Client: An aspartate sits between an isoleucine and a phenylalanine in a loop of my target, a bacterial Trm112 family protein. How does a 94-residue minibinder engage it and the nearby loops?

The target sequence: MPIKDELLKILCCPVSKETVRMMTKKELEQVNSHITDSSCILIEFRSVGGEIIDQKLEEGLITIDEKIIYQVRNNIPHMIPEQGIYVPIDFQFTQLEAT

The starting binder: SSIALQLINSLRNIKRAMNATSSDFDEMIRILEKAREKEEKARAAMLDFALELKPLLRELREAYGRDPAAERRTMDKIYAAMRRAAREIRRILN

The predicted pose of the binder on its target:
Amino acid sequence: MPIKDELLKILCCPVSKETVRMMTKKELEQVNSHITDSSCILIEFRSVGGEIIDQKLEEGLITIDEKIIYQVRNNIPHMIPEQGIYVPIDFQFTQLEAT
Amino acid sequence: SSIALQLINSLRNIKRAMNATSSDFDEMIRILEKAREKEEKARAAMLDFALELKPLLRELREAYGRDPAAERRTMDKIYAAMRRAAREIRRILN
């Protein structure tokens, strides 16, 4: 059961109160490529609670300012503050037109 | 994935995120671009810099938007790390 648009309108980041949106497939692939890349030395996805993220994300919600990701598994958003995933300062999503 | 390219990309993104105008970023990026051409001699120094930088980026992320004094202290540490690594890599490439 996919997350309904009406629910997305009222969800916010429990840490910052920022509005969240679904990550695009391209955004998710970019994050997952770093998580699974053993040659990646610098880029690190780490939860607010301090856990290193070492498993691919199934789906994600991201704050509009692109600072925090929340996992969505089996269409259930895991909106617990300590489970938020920091987008690293040195990470930038690639824009679609940059192909 | 080249260590030099990873460092170059990270430094560009940090510079953008912090709206930094310091020439230290530009100077370090230029040195890293040269280091990509000098294969294995520069690799150890680049790895040492990456390992020093990683905990500083975590510290910066935690302070960002919340603690301006901590942001400044962490950025000062990053500038110092860049200057030290630049000197070492210049020495290797000379």

Consultant: Binder helix 1 hydrogen-bonds to that aspartate, target D90, and to the target backbone at S39 and I41. Helix 3 lies against target L42, E44 and the stretch from Y86 to D90. Every structure and outcome here is a computed prediction, not a laboratory measurement. Each step mutates the parent, meaning the best binder so far.

Client: Is binding gained or reduced with A50L and R61Q, both in helix 3?

Consultant: Sharply reduced, by prediction. In the parent, A50 rests against target L42, while R61 hydrogen-bonds to the target backbone at K67 and V87. The variant cannot be placed reliably, so crowding by leucine and loss of arginine's reach are only guesses.

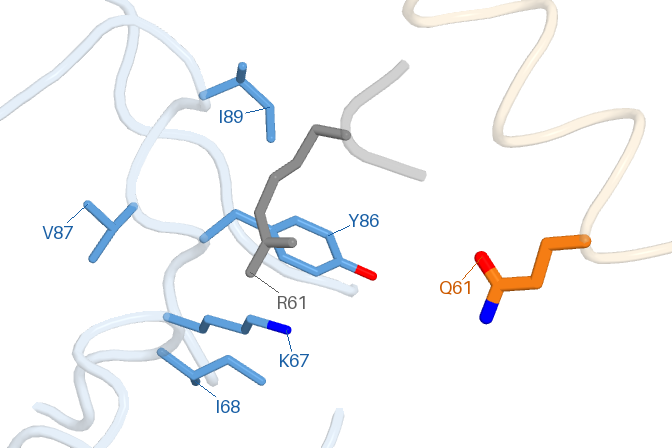
R61Q overlaid on the parent's pose near target K67, Y86, V87 and I89, with the old side chain gray, the new orange and the target blue. Only one of the repeated predictions is pictured each time, with dashes for its possible hydrogen bonds; the text goes by what most predictions agree on, which may be fewer bonds.

Client: Rate R61T as positive, negative or null for affinity.

Consultant: Positive in the model, and it becomes the parent. Threonine gives up arginine's hydrogen bonds but forms one to the target's I89 backbone and touches Y86 and P88. A short polar side chain apparently can serve this loop.

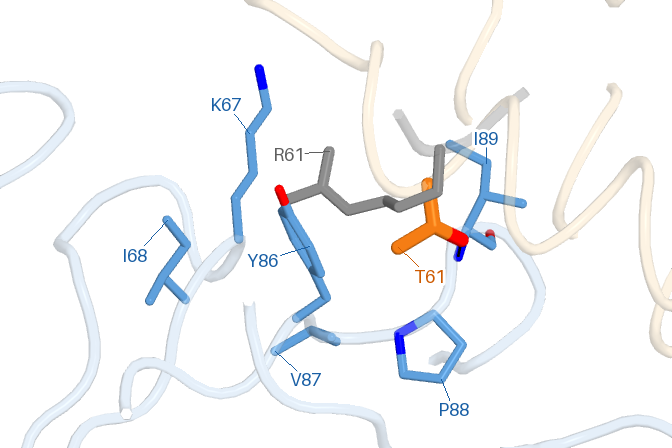
R61T beside target Y86, V87, P88 and I89.

Client: Does combining S23P in helix 2 with A44P and T61R in helix 3 favour binding or disfavour it?

Consultant: The prediction favours it, and all three carry forward. Arginine trades threonine's bond for one to the target's V87 backbone. Neither proline site touches the target, yet only the prolines distinguish this binder from the start, so together they seem to help, perhaps by shaping the fold.

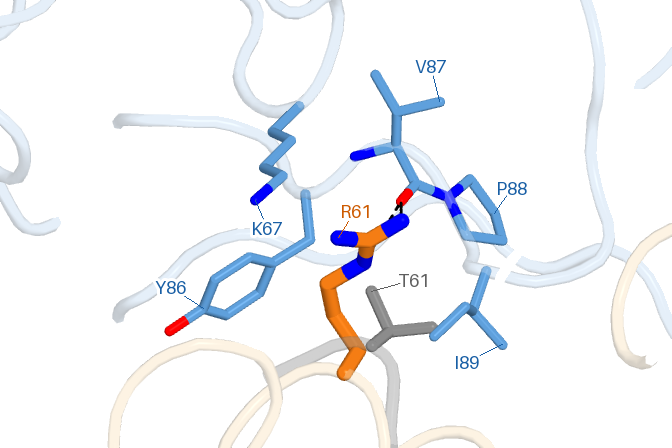
T61R beside target Y86, V87 and I89.

Client: Is binding gained or reduced with M28L in helix 2?

Consultant: Neither; predicted binding is about the same, so the parent stays. Neither side chain makes steady contact with the target.

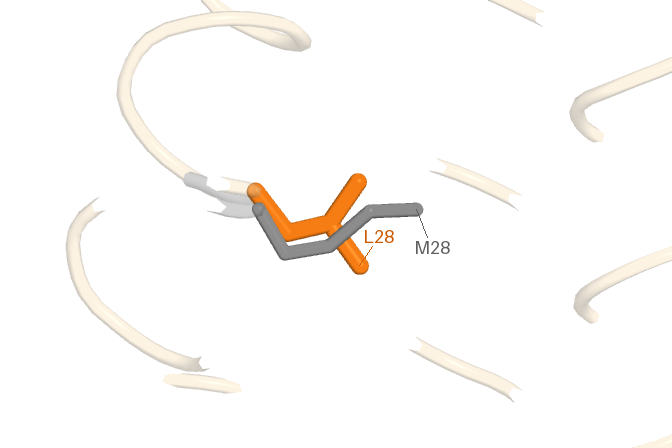
M28L, with no target residue close enough to draw.

Client: How would you rate Q6L and A17K in helix 1, plus K54L in helix 3?

Consultant: Strongly negative for predicted affinity. K17 adds hydrogen bonds to the target backbone at I89 and F91. But L6 cannot make glutamine's bonds to the target's S39 and I41 backbone, and L54 loses the salt bridge to target E44. Those polar losses may outweigh the gain, though no mutation is isolated.

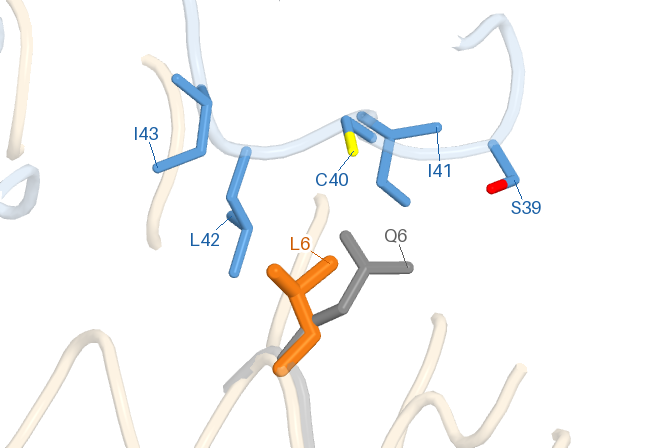
Q6L beside target S39, I41 and L42.

Client: Do L57F and L60F in helix 3 favour binding?

Consultant: They disfavour it in the model. The rings meet the same target residues as the leucines: L42 and D90 for position 57, I89 for 60. Binder L53 loses target L42, so the added bulk may disturb the fit.

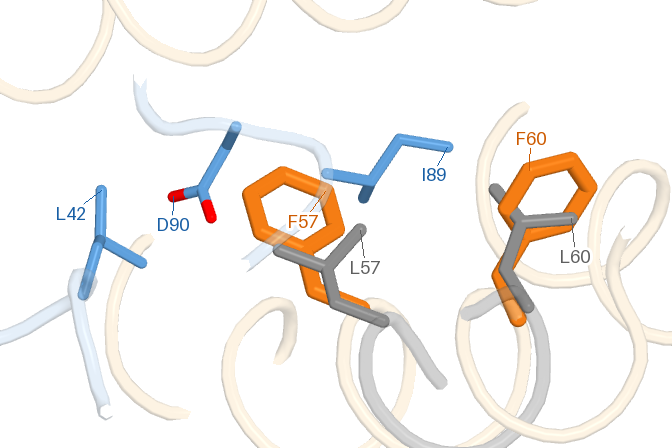
L57F and L60F against target L42, I89 and D90.

Client: Is binding gained or reduced with N13F and R16H in helix 1, plus Y64E in the loop after helix 3?

Consultant: Predicted binding falls steeply. F13 spreads over target I89 through Q92 but loses the hydrogen bond to D90's backbone, and H16 no longer reaches target Q92. E64 swaps tyrosine's packing for a salt bridge to target K67. The lost hydrogen bonds are plausible culprits, but the mutations cannot be separated.

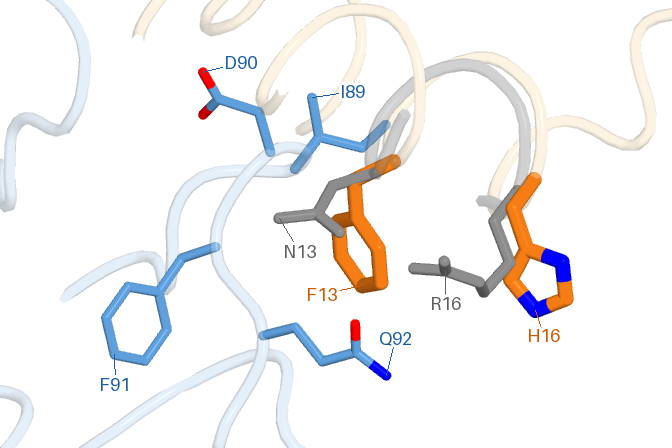
N13F and R16H near target I89, D90, F91 and Q92.

Client: Rate P55S, in helix 3.

Consultant: Null for predicted affinity, most likely, so P55 stays. Neither proline nor serine engages the target, and small shifts elsewhere make little difference.

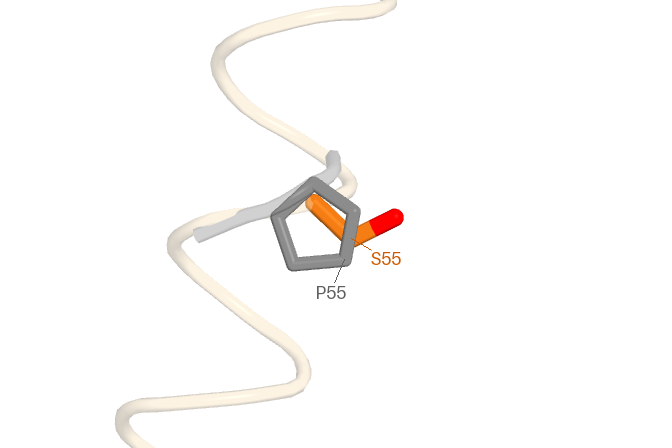
P55S, with no target residue within drawing range.

Client: Does K54A favour binding or disfavour it?

Consultant: The model disfavours it. Lysine lies along target L42 and forms a salt bridge with E44, whereas alanine only grazes I41 and L42. Binder S10 also loses its hydrogen bond to target D90, so the effect seems to spread across the interface.

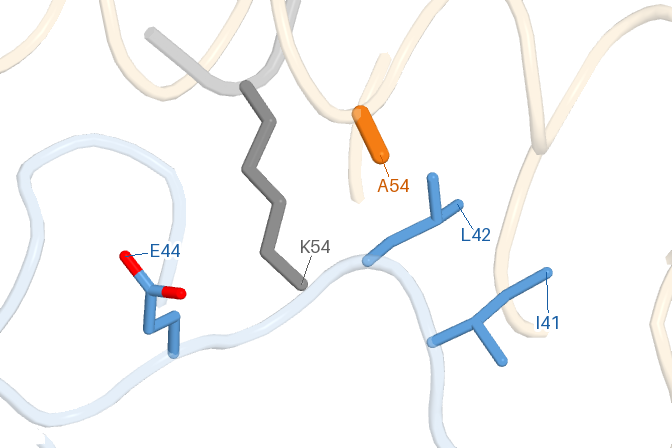
K54A near target I41, L42 and E44.

Client: Is binding gained or reduced with Q6E?

Consultant: Reduced, as computed. Glutamate touches target C40 through L42 and bonds to the backbone at I41 and L42, but loses S39. It lacks glutamine's hydrogen-bond donor, and its charge may be costly to bury.

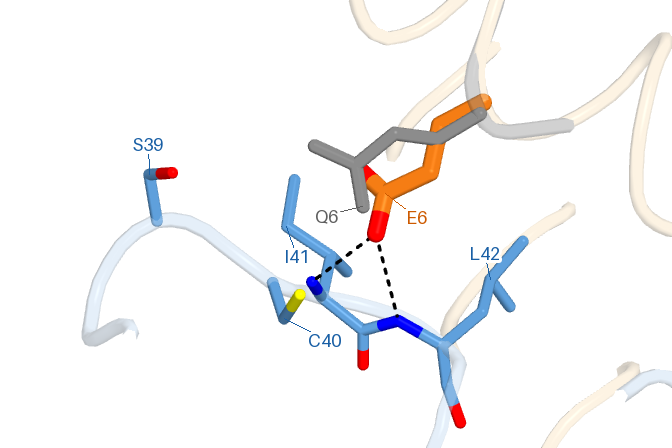
Q6E beside target S39, C40, I41 and L42.

Client: Rate Q6N with L7M, both in helix 1.

Consultant: Positive, by prediction, and the pair joins the parent. N6 hydrogen-bonds to both the backbone and side chain of target S39 and touches C40. M7 settles against target I41 and L42, where leucine only brushed L42. Binder K54 also regains a bond to the target's I41 backbone. Either mutation, or both, could be responsible.

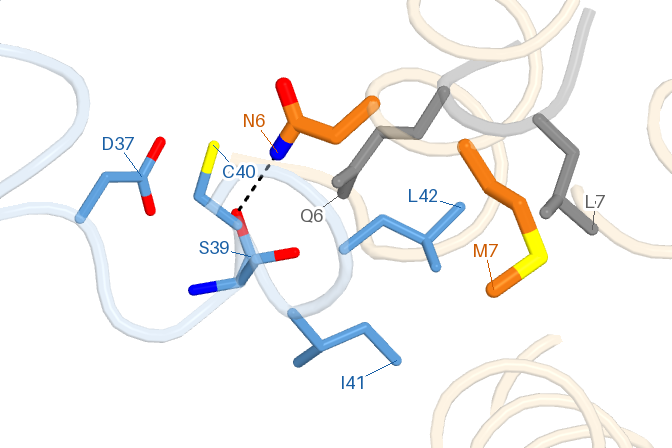
Q6N and L7M along target S39, C40, I41 and L42.

Client: Does the set A17P, L60P and R61H favour binding?

Consultant: The model strongly disfavours it. Positions 17 and 60 lose touch with target I89, and H61 only skims target V87 and I89 where arginine leaned on Y86. Prolines may also distort helices 1 and 3, since they cannot donate a backbone hydrogen bond.

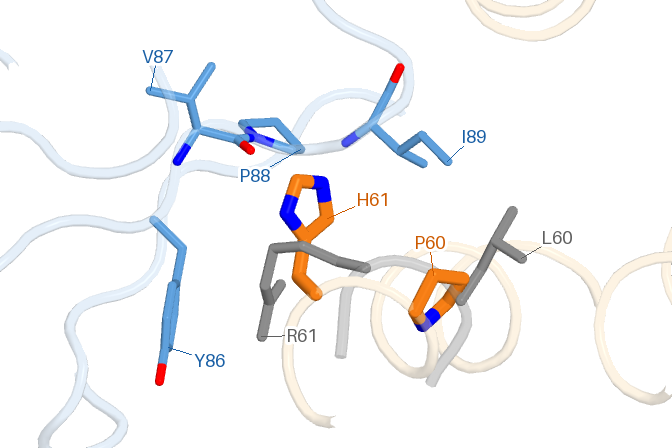
R61H and L60P near target Y86, V87 and I89.

Client: Is binding gained or reduced with K54M?

Consultant: Greatly reduced, in the prediction. Methionine has similar reach and touches target L42 and E44, but cannot make lysine's hydrogen bond to the I41 backbone. With the alanine result, that suggests the charged tip matters, and length alone is not enough.

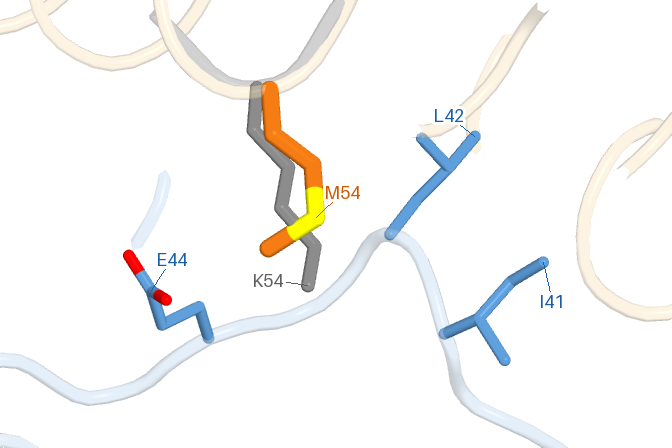
K54M beside target I41, L42 and E44.

Client: How does K54R with R61Q rate?

Consultant: Negative for modelled affinity. R54 keeps the bond to the target's I41 backbone but moves from L42 to E44. Q61 leaves target Y86 for P88 and a bond to V87's backbone, while binder L57 loses target I89. The contacts don't settle which mutation costs more.

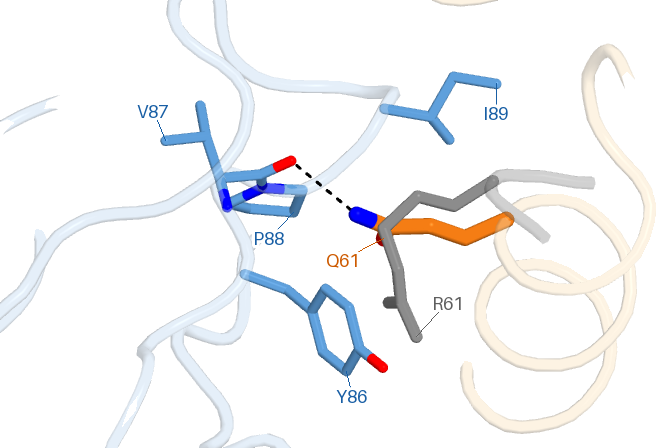
R61Q beside target Y86, V87, P88 and I89.

Client: Do S1F at the N-terminus, N6F and I14V in helix 1 favour binding?

Consultant: They heavily disfavour predicted binding. In the parent, S1 grazes target D37 and S39, N6 bonds to S39, and I14 rests against D90. No dependable pose emerges for the variant. F6 cannot supply asparagine's hydrogen bonds, which may be part of the reason.

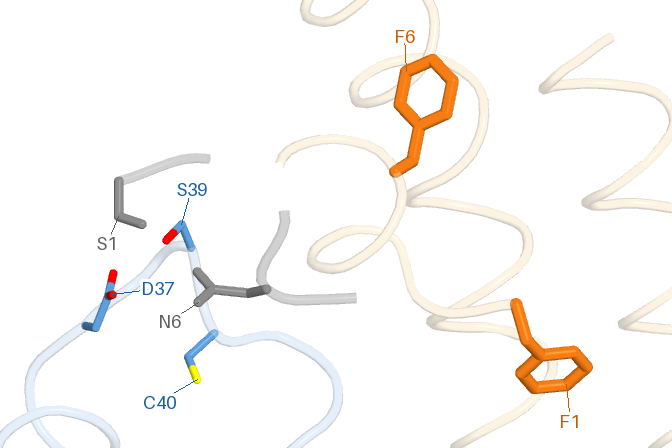
N6F and S1F overlaid on the parent's pose near target D37, S39 and C40.

Client: Is binding gained or reduced with R58S in helix 3?

Consultant: Neither; it's predicted to be about unchanged, and R58 stays. Arginine forms a salt bridge with target E44 but sits near the like charge of target R46. Serine reaches neither, so losing the attraction and the repulsion may cancel out.

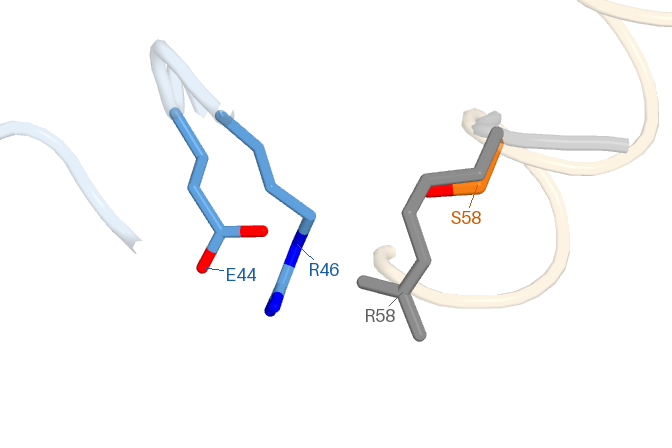
R58S near target E44 and R46.

Client: Rate N6Y.

Consultant: Negative, by prediction. Tyrosine extends to target H34 and hydrogen-bonds to D37, but gives up the bonds to S39. Those bonds may be worth more than the wider contact.

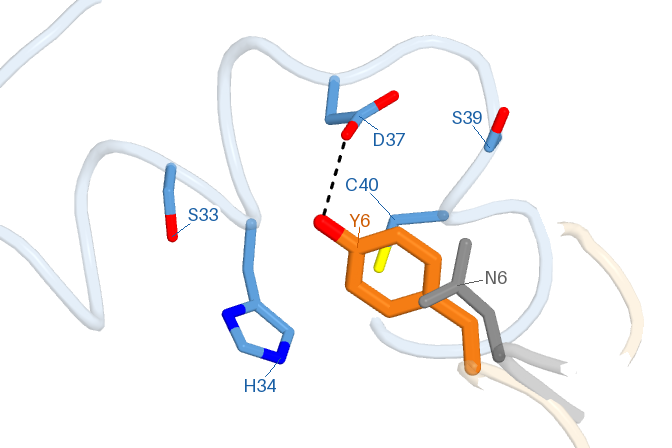
N6Y among target H34, D37, S39 and C40.

Client: Which design comes out best?

Consultant: The one carrying Q6N, L7M, S23P and A44P. It ranks far above the start, with a confidently predicted interface.

Its sequence: SSIALNMINSLRNIKRAMNATSPDFDEMIRILEKAREKEEKARPAMLDFALELKPLLRELREAYGRDPAAERRTMDKIYAAMRRAAREIRRILN

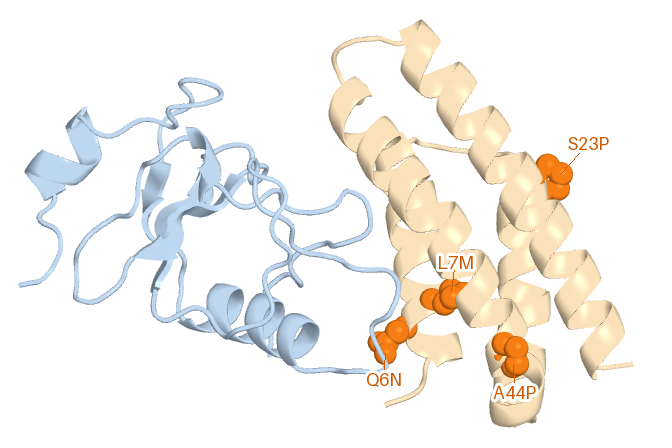
The final complex, with the target pale blue, the binder pale orange and side chains that differ from the start as orange spheres.

Client: What does this target want from a binder?

Consultant: The predictions favour hydrogen bonds to its loop backbones, with hydrophobic packing alongside. At binder position 6 they prefer a neutral amide that bonds to target S39, ideally asparagine paired with M7 against target I41 and L42. At 54 they prefer lysine, which reaches the target's I41 backbone and lies along L42.

The best model also keeps polar S10 and N13 on target D90 and R16 on target Q92. Binder A50 and L53 cover target L42, while L57, L60 and Y64 cover target I89, though these are never changed singly. Position 61 accepts arginine or threonine beside target Y86, and 28, 55 and 58 tolerate the swaps tried.

The predictions argue against an acid or aromatic ring at 6 and a nonpolar residue at 54. With less certainty, because the mutations come in groups, they also discourage extra bulk at 13, 50, 57 and 60, and prolines at 17 and 60.